Target, a type II toxin-antitoxin RelE/ParE family toxin from the Terrabacteria group: MYEIEFYDLEYGSTPVKEFLDALDPKMKAKTLRTIDLLEQNGPRLRLPYSGSLGNGLFELRVRQGSDITRVLYFFFIGKKVVLTNGFTKKTQKTPPAMMELARRYKADYERRFGR

Starting design, an 81-residue minibinder: ESLLERFERGYGEGYGDEPPVTREEAENYLRDVYRVMRRFGFSPEEILAYFKEQAREMFSPEELRRMVREFEREFRRELRQ

Backbone model:
């Protein structure tokens, strides 16, 4: 139904792919399954599996034991779901730096593909 | 049974430890979802039905109707810009 796309920097770096590759196997598997759920449901994915960060930016919420993983994303024309970056954290608050990074990647993606 | 319902049965482990979603957080989430669904061609009526199904434990149907009216006004204003 929806198309999952990983945001790519120029020269082929893919922040979400690098993040997923660094996760331990159990968290990686759960995160990939949750991304599959996002692919199937798009904007219908509900709390607490997804949350809003405002200005069209969303976060996918994954928990495995005491570990917390977040993958930031936004929606784009053509039913695309674009994943910008991911991180692990010890608290519930999304780090401001990771939000700012996602905003920059979203703006770059929209500039490059919104024309 | 939908794929989402099946996934939720298997995925729900650990979510009971999440802090409760506040009403403010839920309203902001619904506002952002409303914009996306409208852009994807869902009508306000279709979105309201979805909200009633998914957010009934947090908001009454009357509150959800009021929210959808507000979100639609915001969406239309954004389209004119």
């Amino acid at each position: 139904m929806y198309e999952i796309e990983f945001y790519d920097l120029e020269y082929g770096s893919t922040p979400v792919k690098e993040f997923l590759d660094a996760l331990d196997p159990k968290m990686k598997a759960k995160t990939l399954r949750t991304i599959d759920l996002l692919e199937q449901n798009g904007p219908r994915l509900r709390l607490p599996y997804s949350g809003s960060l405002g200005n069209g930016l969303f976060e996918l919420r994954v928990r495995q034991g005491s570990d917390i993983t977040r993958v930031l994303y936004f929606f784009f024309i053509g039913k695309k779901v674009v994943l910008t970056n991911g991180f692990t954290k010890k608290t519930q608050k999304t780090p401001p730096a990771m939000m700012e990074l996602a905003r920059r990647y979203k703006a770059d993606y929209e500039r490059r593909f919104g024309r | 049974e939908s794929l989402l319902e099946r996934f939720e049965r298997g995925y729900g482990e650990g979510y009971g430890d999440e802090p409760p979603v506040t009403r403010e957080e839920a309203e902001n989430y619904l506002r952002d979802v409303y914009r996306v669904m409208r852009r994807f061609g869902f009508s306000p009526e279709e979105i309201l039905a979805y909200f009633k199904e998914q957010a009934r434990e947090m908001f009454s149907p009357e509150e959800l109707r009021r929210m959808v009216r507000e979100f639609e006004r915001e969406f239309r204003r954004e389209l004119r810009q």

The site centred on the target's Pro43–Tyr49 loop and nearby strands, with a helix carrying Lys30, Arg33 and Leu37 alongside. Binder helix 1 lay against that helix and target Tyr49, helix 2 covered target Pro43, Phe58 and Phe75, and helix 3 reached target Arg44 and Arg46. All structures, gains and losses described here were computed, not measured.

## Candidate 1: E8W, P19Q

Binder Glu8 formed a salt bridge with target Arg46 and rested on Tyr49, while binder Pro19 touched target Gln92. Replacing both was predicted to be harmful relative to the starting design. No reliable binding arrangement emerged. Losing the charge pair may have mattered, but the two substitutions were not separated.

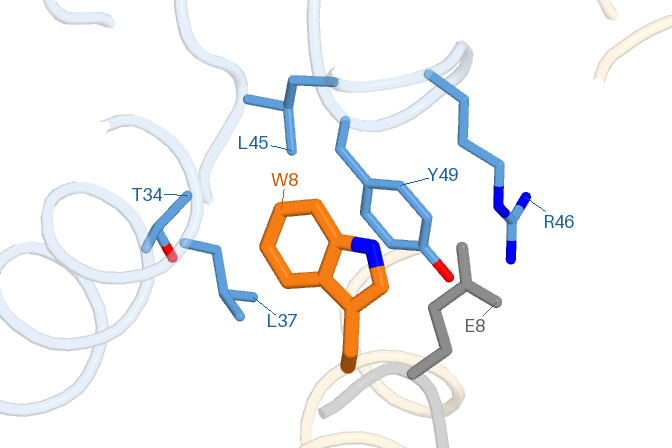
E8W near target Arg46 and Tyr49, with the old side chain in gray, the new one in orange and target residues in blue. In every panel, a dashed line is a polar contact in that particular model; the text goes by what most predictions agree on, which may be fewer bonds.

## Candidate 2: E8A, V21L, Y50V

Besides binder Glu8, the partner of target Arg46, this candidate changed Val21, which touched target Leu47, and Tyr50, which hydrogen-bonded to the backbone of target Arg44. It underperformed in silico and could not be placed with confidence. Alanine and valine side chains cannot make those polar bonds, a plausible but unisolated cause.

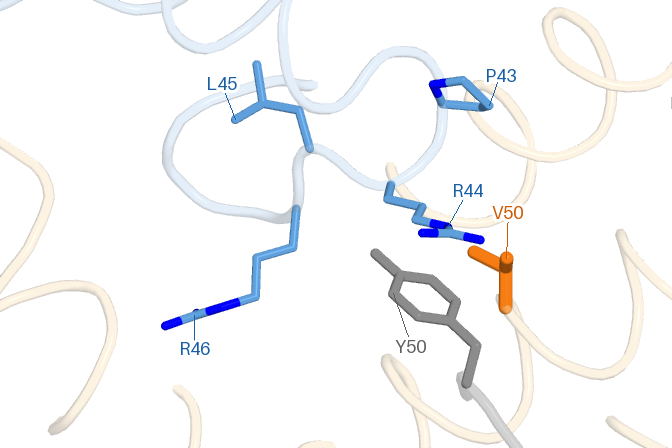
Y50V laid onto the earlier design's pose, beside target Pro43 to Arg46.

## Candidate 3: L3N

Binder Leu3, near the start of helix 1, only grazed target Gln40. Asparagine was superior by the score, and this design became the running best. Asn3 hydrogen-bonded to that glutamine, and binder Tyr11 gained contact with target Arg33. An amide probably suited this polar neighbour better than a hydrocarbon did.

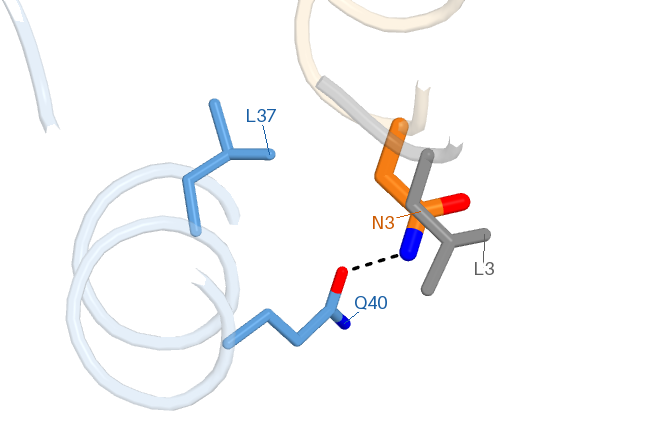
L3N with target Leu37 and Gln40.

## Candidate 4: Y15Q, Y29M

Binder Tyr15 lay against target Pro48, Tyr49 and Val62 and hydrogen-bonded to the Arg61 backbone. Binder Tyr29 covered target Leu47, Ser50 to Ser52 and Phe58, bonding to Ser50 and the Leu45 backbone. Exchanging both was predicted to be very harmful. The complex became uncertain, perhaps because two rings that combined packing with hydrogen bonding were removed together.

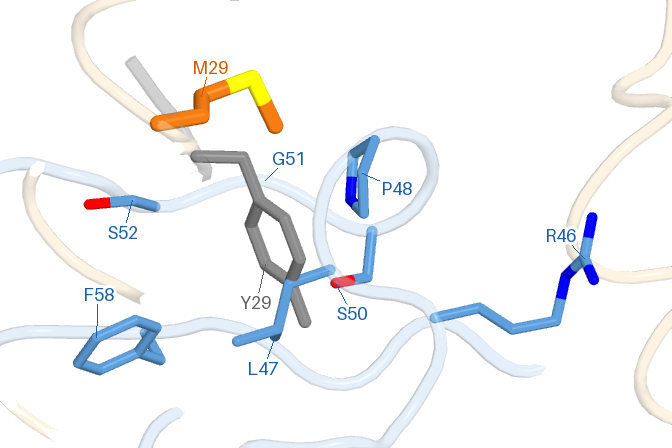
Y29M among target Leu47, Ser50, Gly51, Ser52 and Phe58.

## Candidate 5: P19Q, V21I

In the binder loop after helix 1, Pro19 met target Gln92 and Val21 met target Leu47. The candidate was inferior to the running best by the score. Ile21 kept its contact, whereas Gln19 hardly reached its partner. Proline's rigidity may have helped shape the loop, though a cost from isoleucine could not be excluded.

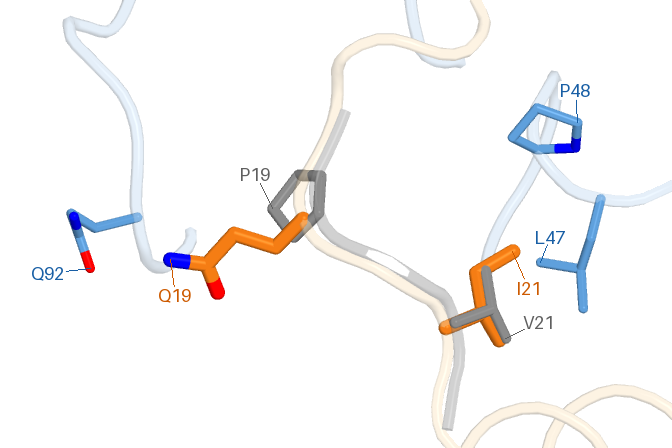
V21I and P19Q with target Leu47, Pro48 and Gln92.

## Candidate 6: V36I

Binder Val36, in helix 2, sat on the hydrophobic patch of target Pro43, Phe58 and Phe75. Isoleucine underperformed in silico. It touched the same residues, so the contacts did not explain the result; the space may have fitted the smaller side chain better.

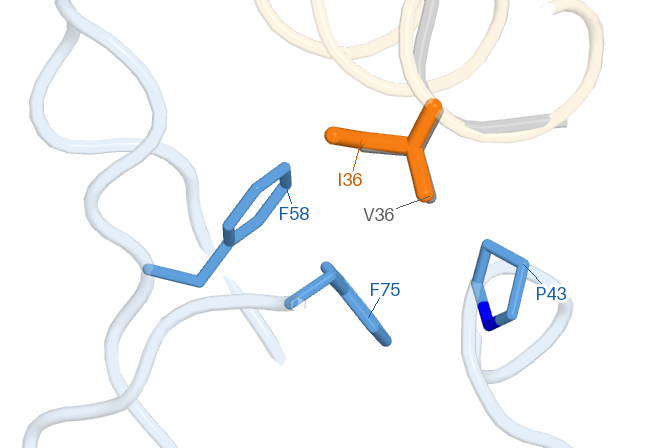
V36I against target Pro43, Phe58 and Phe75.

## Candidate 7: L4M

In the running best, binder Leu4 contacted target Arg46 and Tyr49. Methionine was predicted to be helpful and was carried forward with L3N. Met4 held both contacts and also reached target Leu37 and Leu45. Its longer, flexible chain probably bridged the target's helix and loop more readily than branched leucine.

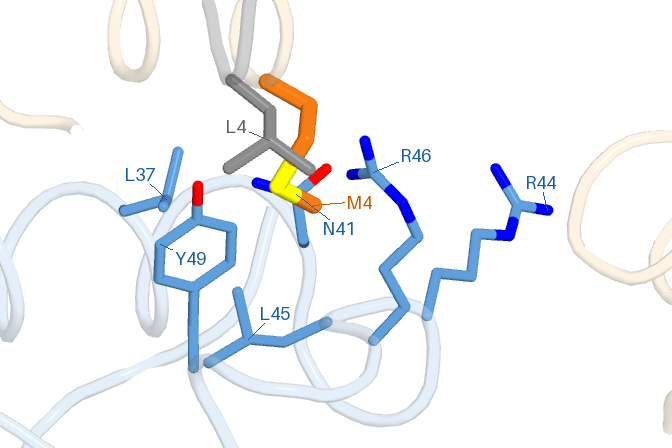
L4M among target Leu37, Leu45, Arg46 and Tyr49.

## Candidate 8: G10E, G14D

In binder helix 1, Gly10 had no lasting target contact and Gly14 made a backbone hydrogen bond to target Arg63. The acidic pair outperformed the running best in silico and was kept.

Glu10 formed a salt bridge with target Arg33, and Asp14 formed one with target Lys30 while retaining the backbone bond. Some contacts lapsed: binder Met4 with target Leu37, binder Phe7 with target Arg33, and a backbone bond from binder Tyr11 to target Lys30. Charge pairing apparently outweighed these losses, and replacing glycines may also have steadied the helix.

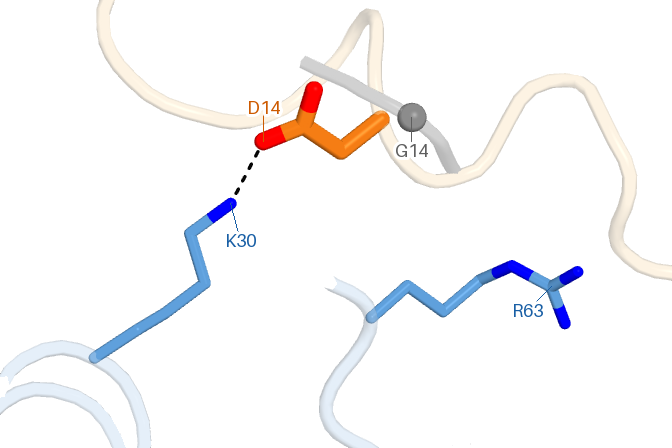
G14D with target Lys30 and Arg63.

## Candidate 9: F40Q, Q54N

Binder Phe40 nestled among target Tyr2, Pro43, Phe75 and Lys79, and binder Gln54 hydrogen-bonded to target Arg46. By the score, this candidate was inferior. The binder's new Gln40 kept only target Tyr2, now with a hydrogen bond, and the shorter Asn54 merely brushed target Arg46. Either loss of contact could have been responsible.

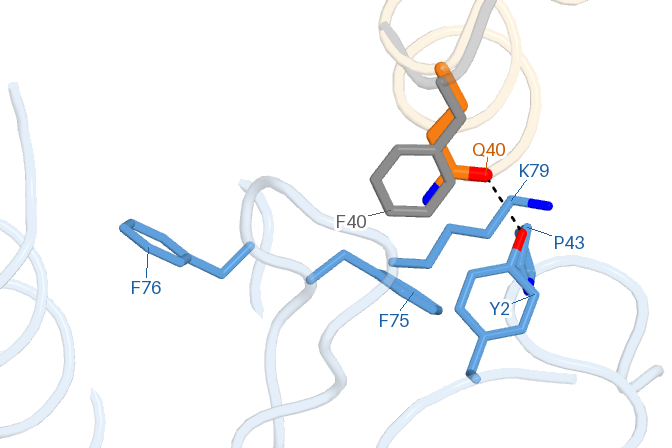
F40Q near target Tyr2, Pro43, Phe75 and Lys79.

## Candidate 10: D14E, Y15H

Binder Asp14 engaged target Lys30 and Arg63, while binder Tyr15 contacted target Pro48, Tyr49, Arg61 and Arg63. The substitutions underperformed by a wide margin in silico. Glu14 kept the salt bridge but lost the backbone bond to target Arg63. His15 touched only target Tyr49 and Val62, without the bond to the Arg61 backbone. Histidine was possibly too short to replace tyrosine, although its effect was not isolated.

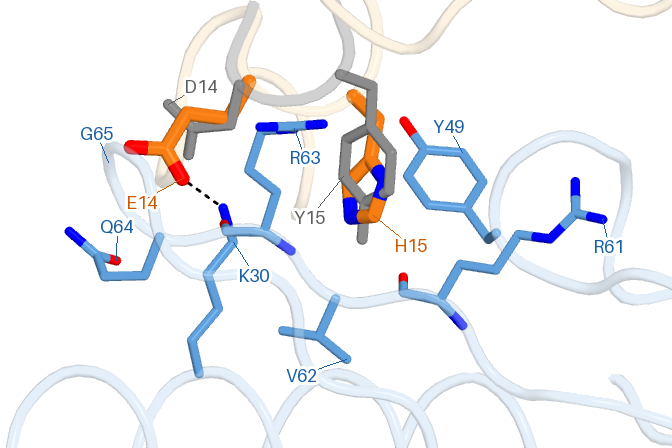
Y15H and D14E with target Lys30, Tyr49 and Arg61 to Arg63.

## Candidate 11: Y29M

Binder Tyr29, hydrogen-bonded to target Ser50 and the Leu45 backbone, was now changed alone. Methionine was far inferior by the score. It preserved most of the packing, including target Leu47 and Phe58, but lost Arg46 and both hydrogen bonds. This suggested that the position needed a hydroxyl held on a rigid ring as well as hydrophobic bulk.

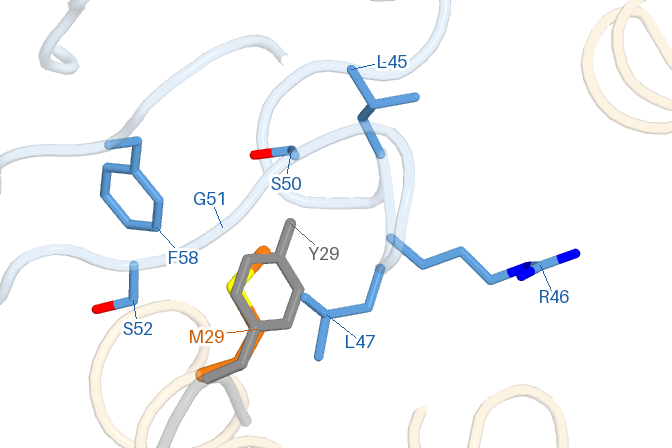
Y29M beside target Leu45, Leu47, Ser50 and Phe58.

## Candidate 12: Y11D

Binder Tyr11 lay along target Lys30 and Arg33 and hydrogen-bonded to the latter. Aspartate was predicted to be strongly harmful. It made no persistent contact, and binder Asn3 and Met4 lost target Gln40 and Leu45, respectively. Despite the basic neighbours, a short acid apparently could not replace a ring lying against their long side chains.

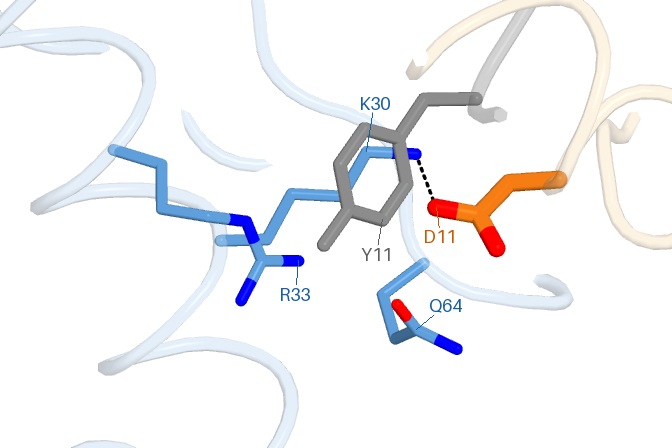
Y11D near target Lys30, Arg33 and Gln64, with the old binder laid onto the new pose.

## Candidate 13: Y15L, V21L, E25L

Binder Tyr15 bonded to the backbone of target Arg61, binder Glu25 paired with that arginine's charge, and binder Val21 touched target Leu47. With leucine at all three positions, the design underperformed heavily in silico. Its placement was unreliable, plausibly because both polar links to target Arg61 were gone.

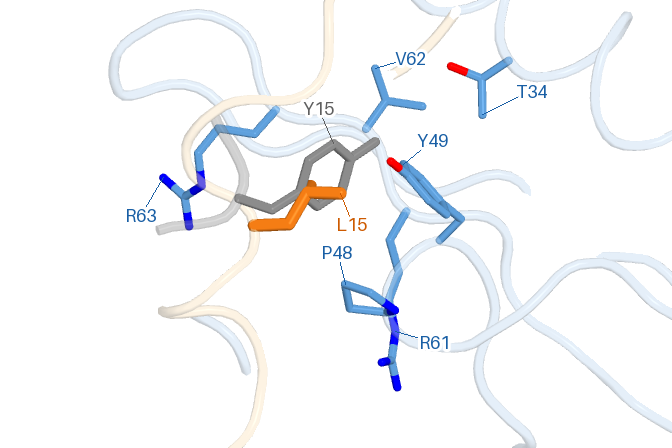
Y15L with target Pro48, Tyr49 and Arg61 to Arg63.

## Candidate 14: D32P

Binder Asp32, within helix 2, hydrogen-bonded to target Ser52 and touched Phe58. The score judged proline far inferior, and no dependable complex was obtained. Proline cannot supply that side-chain bond and lacks the backbone NH a helix needs, so it probably also distorted helix 2.

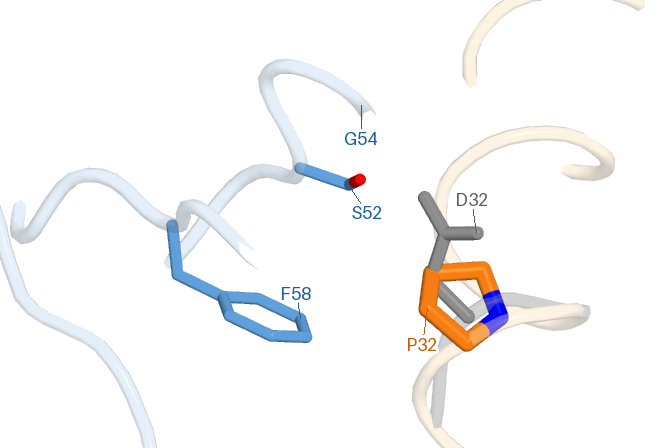
D32P beside target Ser52, Gly54 and Phe58.

## Candidate 15: E10W, D32H, V36Y

Binder Glu10 paired with target Arg33, binder Asp32 bonded to target Ser52, and binder Val36 occupied the patch around target Phe58. Three larger aromatic residues were predicted to be very harmful. The binding geometry was left in doubt. Crowding at helix 2 and lost polar partners were both plausible causes.

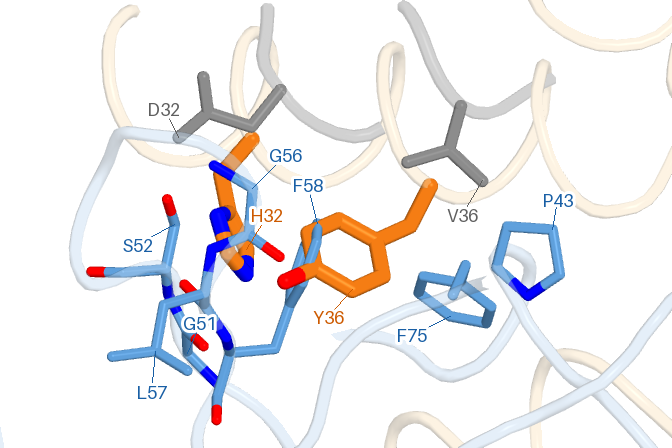
V36Y and D32H laid onto the earlier design's pose, near target Pro43, Ser52, Phe58 and Phe75.

## Candidate 16: F42D, Y50A, Q54N

Binder loop residue Phe42 scarcely met target Tyr2. In helix 3, Tyr50 hydrogen-bonded to the backbone of target Arg44, and binder Gln54 to target Arg46. The combination was superior by the score and became the running best.

Asp42 formed a salt bridge with target Arg44, which binder Met37 now touched too. Ala50 made little contact, but Asn54 took over the backbone bond while resting on target Arg46. That handover may explain why losing Tyr50 and shortening Gln54 were tolerated together, though no substitution could be credited alone.

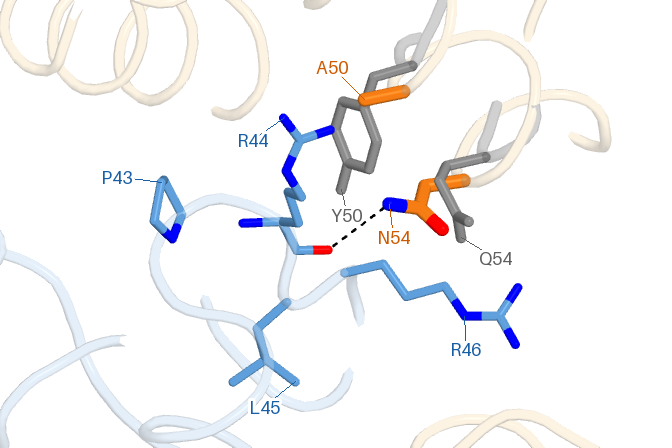
Y50A and Q54N beside target Pro43 to Arg46.

## Candidate 17: G16A, V33T, F40Q

Binder Gly16 had no stable target contact, Val33 touched target Pro43, and binder Phe40 still met target Tyr2, Pro43, Phe75 and Lys79. This set outperformed the running best in silico and was retained.

Ala16 stayed clear of the target but may have stabilised helix 1, and Thr33 added contact with target Phe58. Binder Gln40 again traded broad packing for a hydrogen bond to target Tyr2. Because F40Q also appeared in the inferior candidate 9, its own effect remained unresolved.

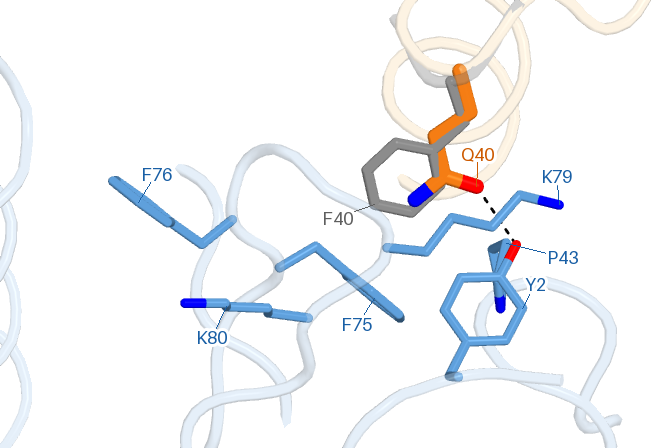
F40Q among target Tyr2, Pro43, Phe75, Phe76 and Lys79.

## The resulting design

Candidate 17 was the overall best, far superior to the start by the score, with a confidently predicted interface. It carried L3N, L4M, G10E, G14D, G16A, V33T, F40Q, F42D, Y50A and Q54N.

Final sequence: ESNMERFEREYGEDYADEPPVTREEAENYLRDTYRVMRRQGDSPEEILAAFKENAREMFSPEELRRMVREFEREFRRELRQ

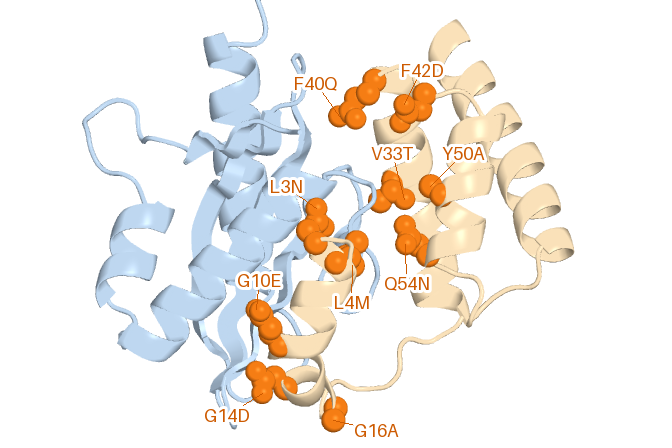
The whole final complex, with the target in pale blue, the binder in pale orange and side chains differing from the start as orange spheres.

## What the predictions favored

The predictions favored tyrosine at binder positions 11 and 29, the first lying along target Lys30 and Arg33 and the second bonding to the target's Leu45 backbone. Binder Tyr15, bonded to the backbone of target Arg61, looked similarly important, though it was never changed alone. Around these, the binder did best with an amide at 3, a flexible hydrophobic chain at 4, aspartate at 32 and compact valine at 36.

Acids suited the basic surface: binder Glu8, Asp14, Glu18, Glu25 and Asp42 paired with target Arg46, Lys30, Arg63, Arg61 and Arg44, respectively. The salt bridge from binder Glu10 did not persist in the final model. The predictions argued against trading the three tyrosines for smaller residues, replacing paired acids with hydrophobic ones, enlarging position 36, or placing proline within helix 2.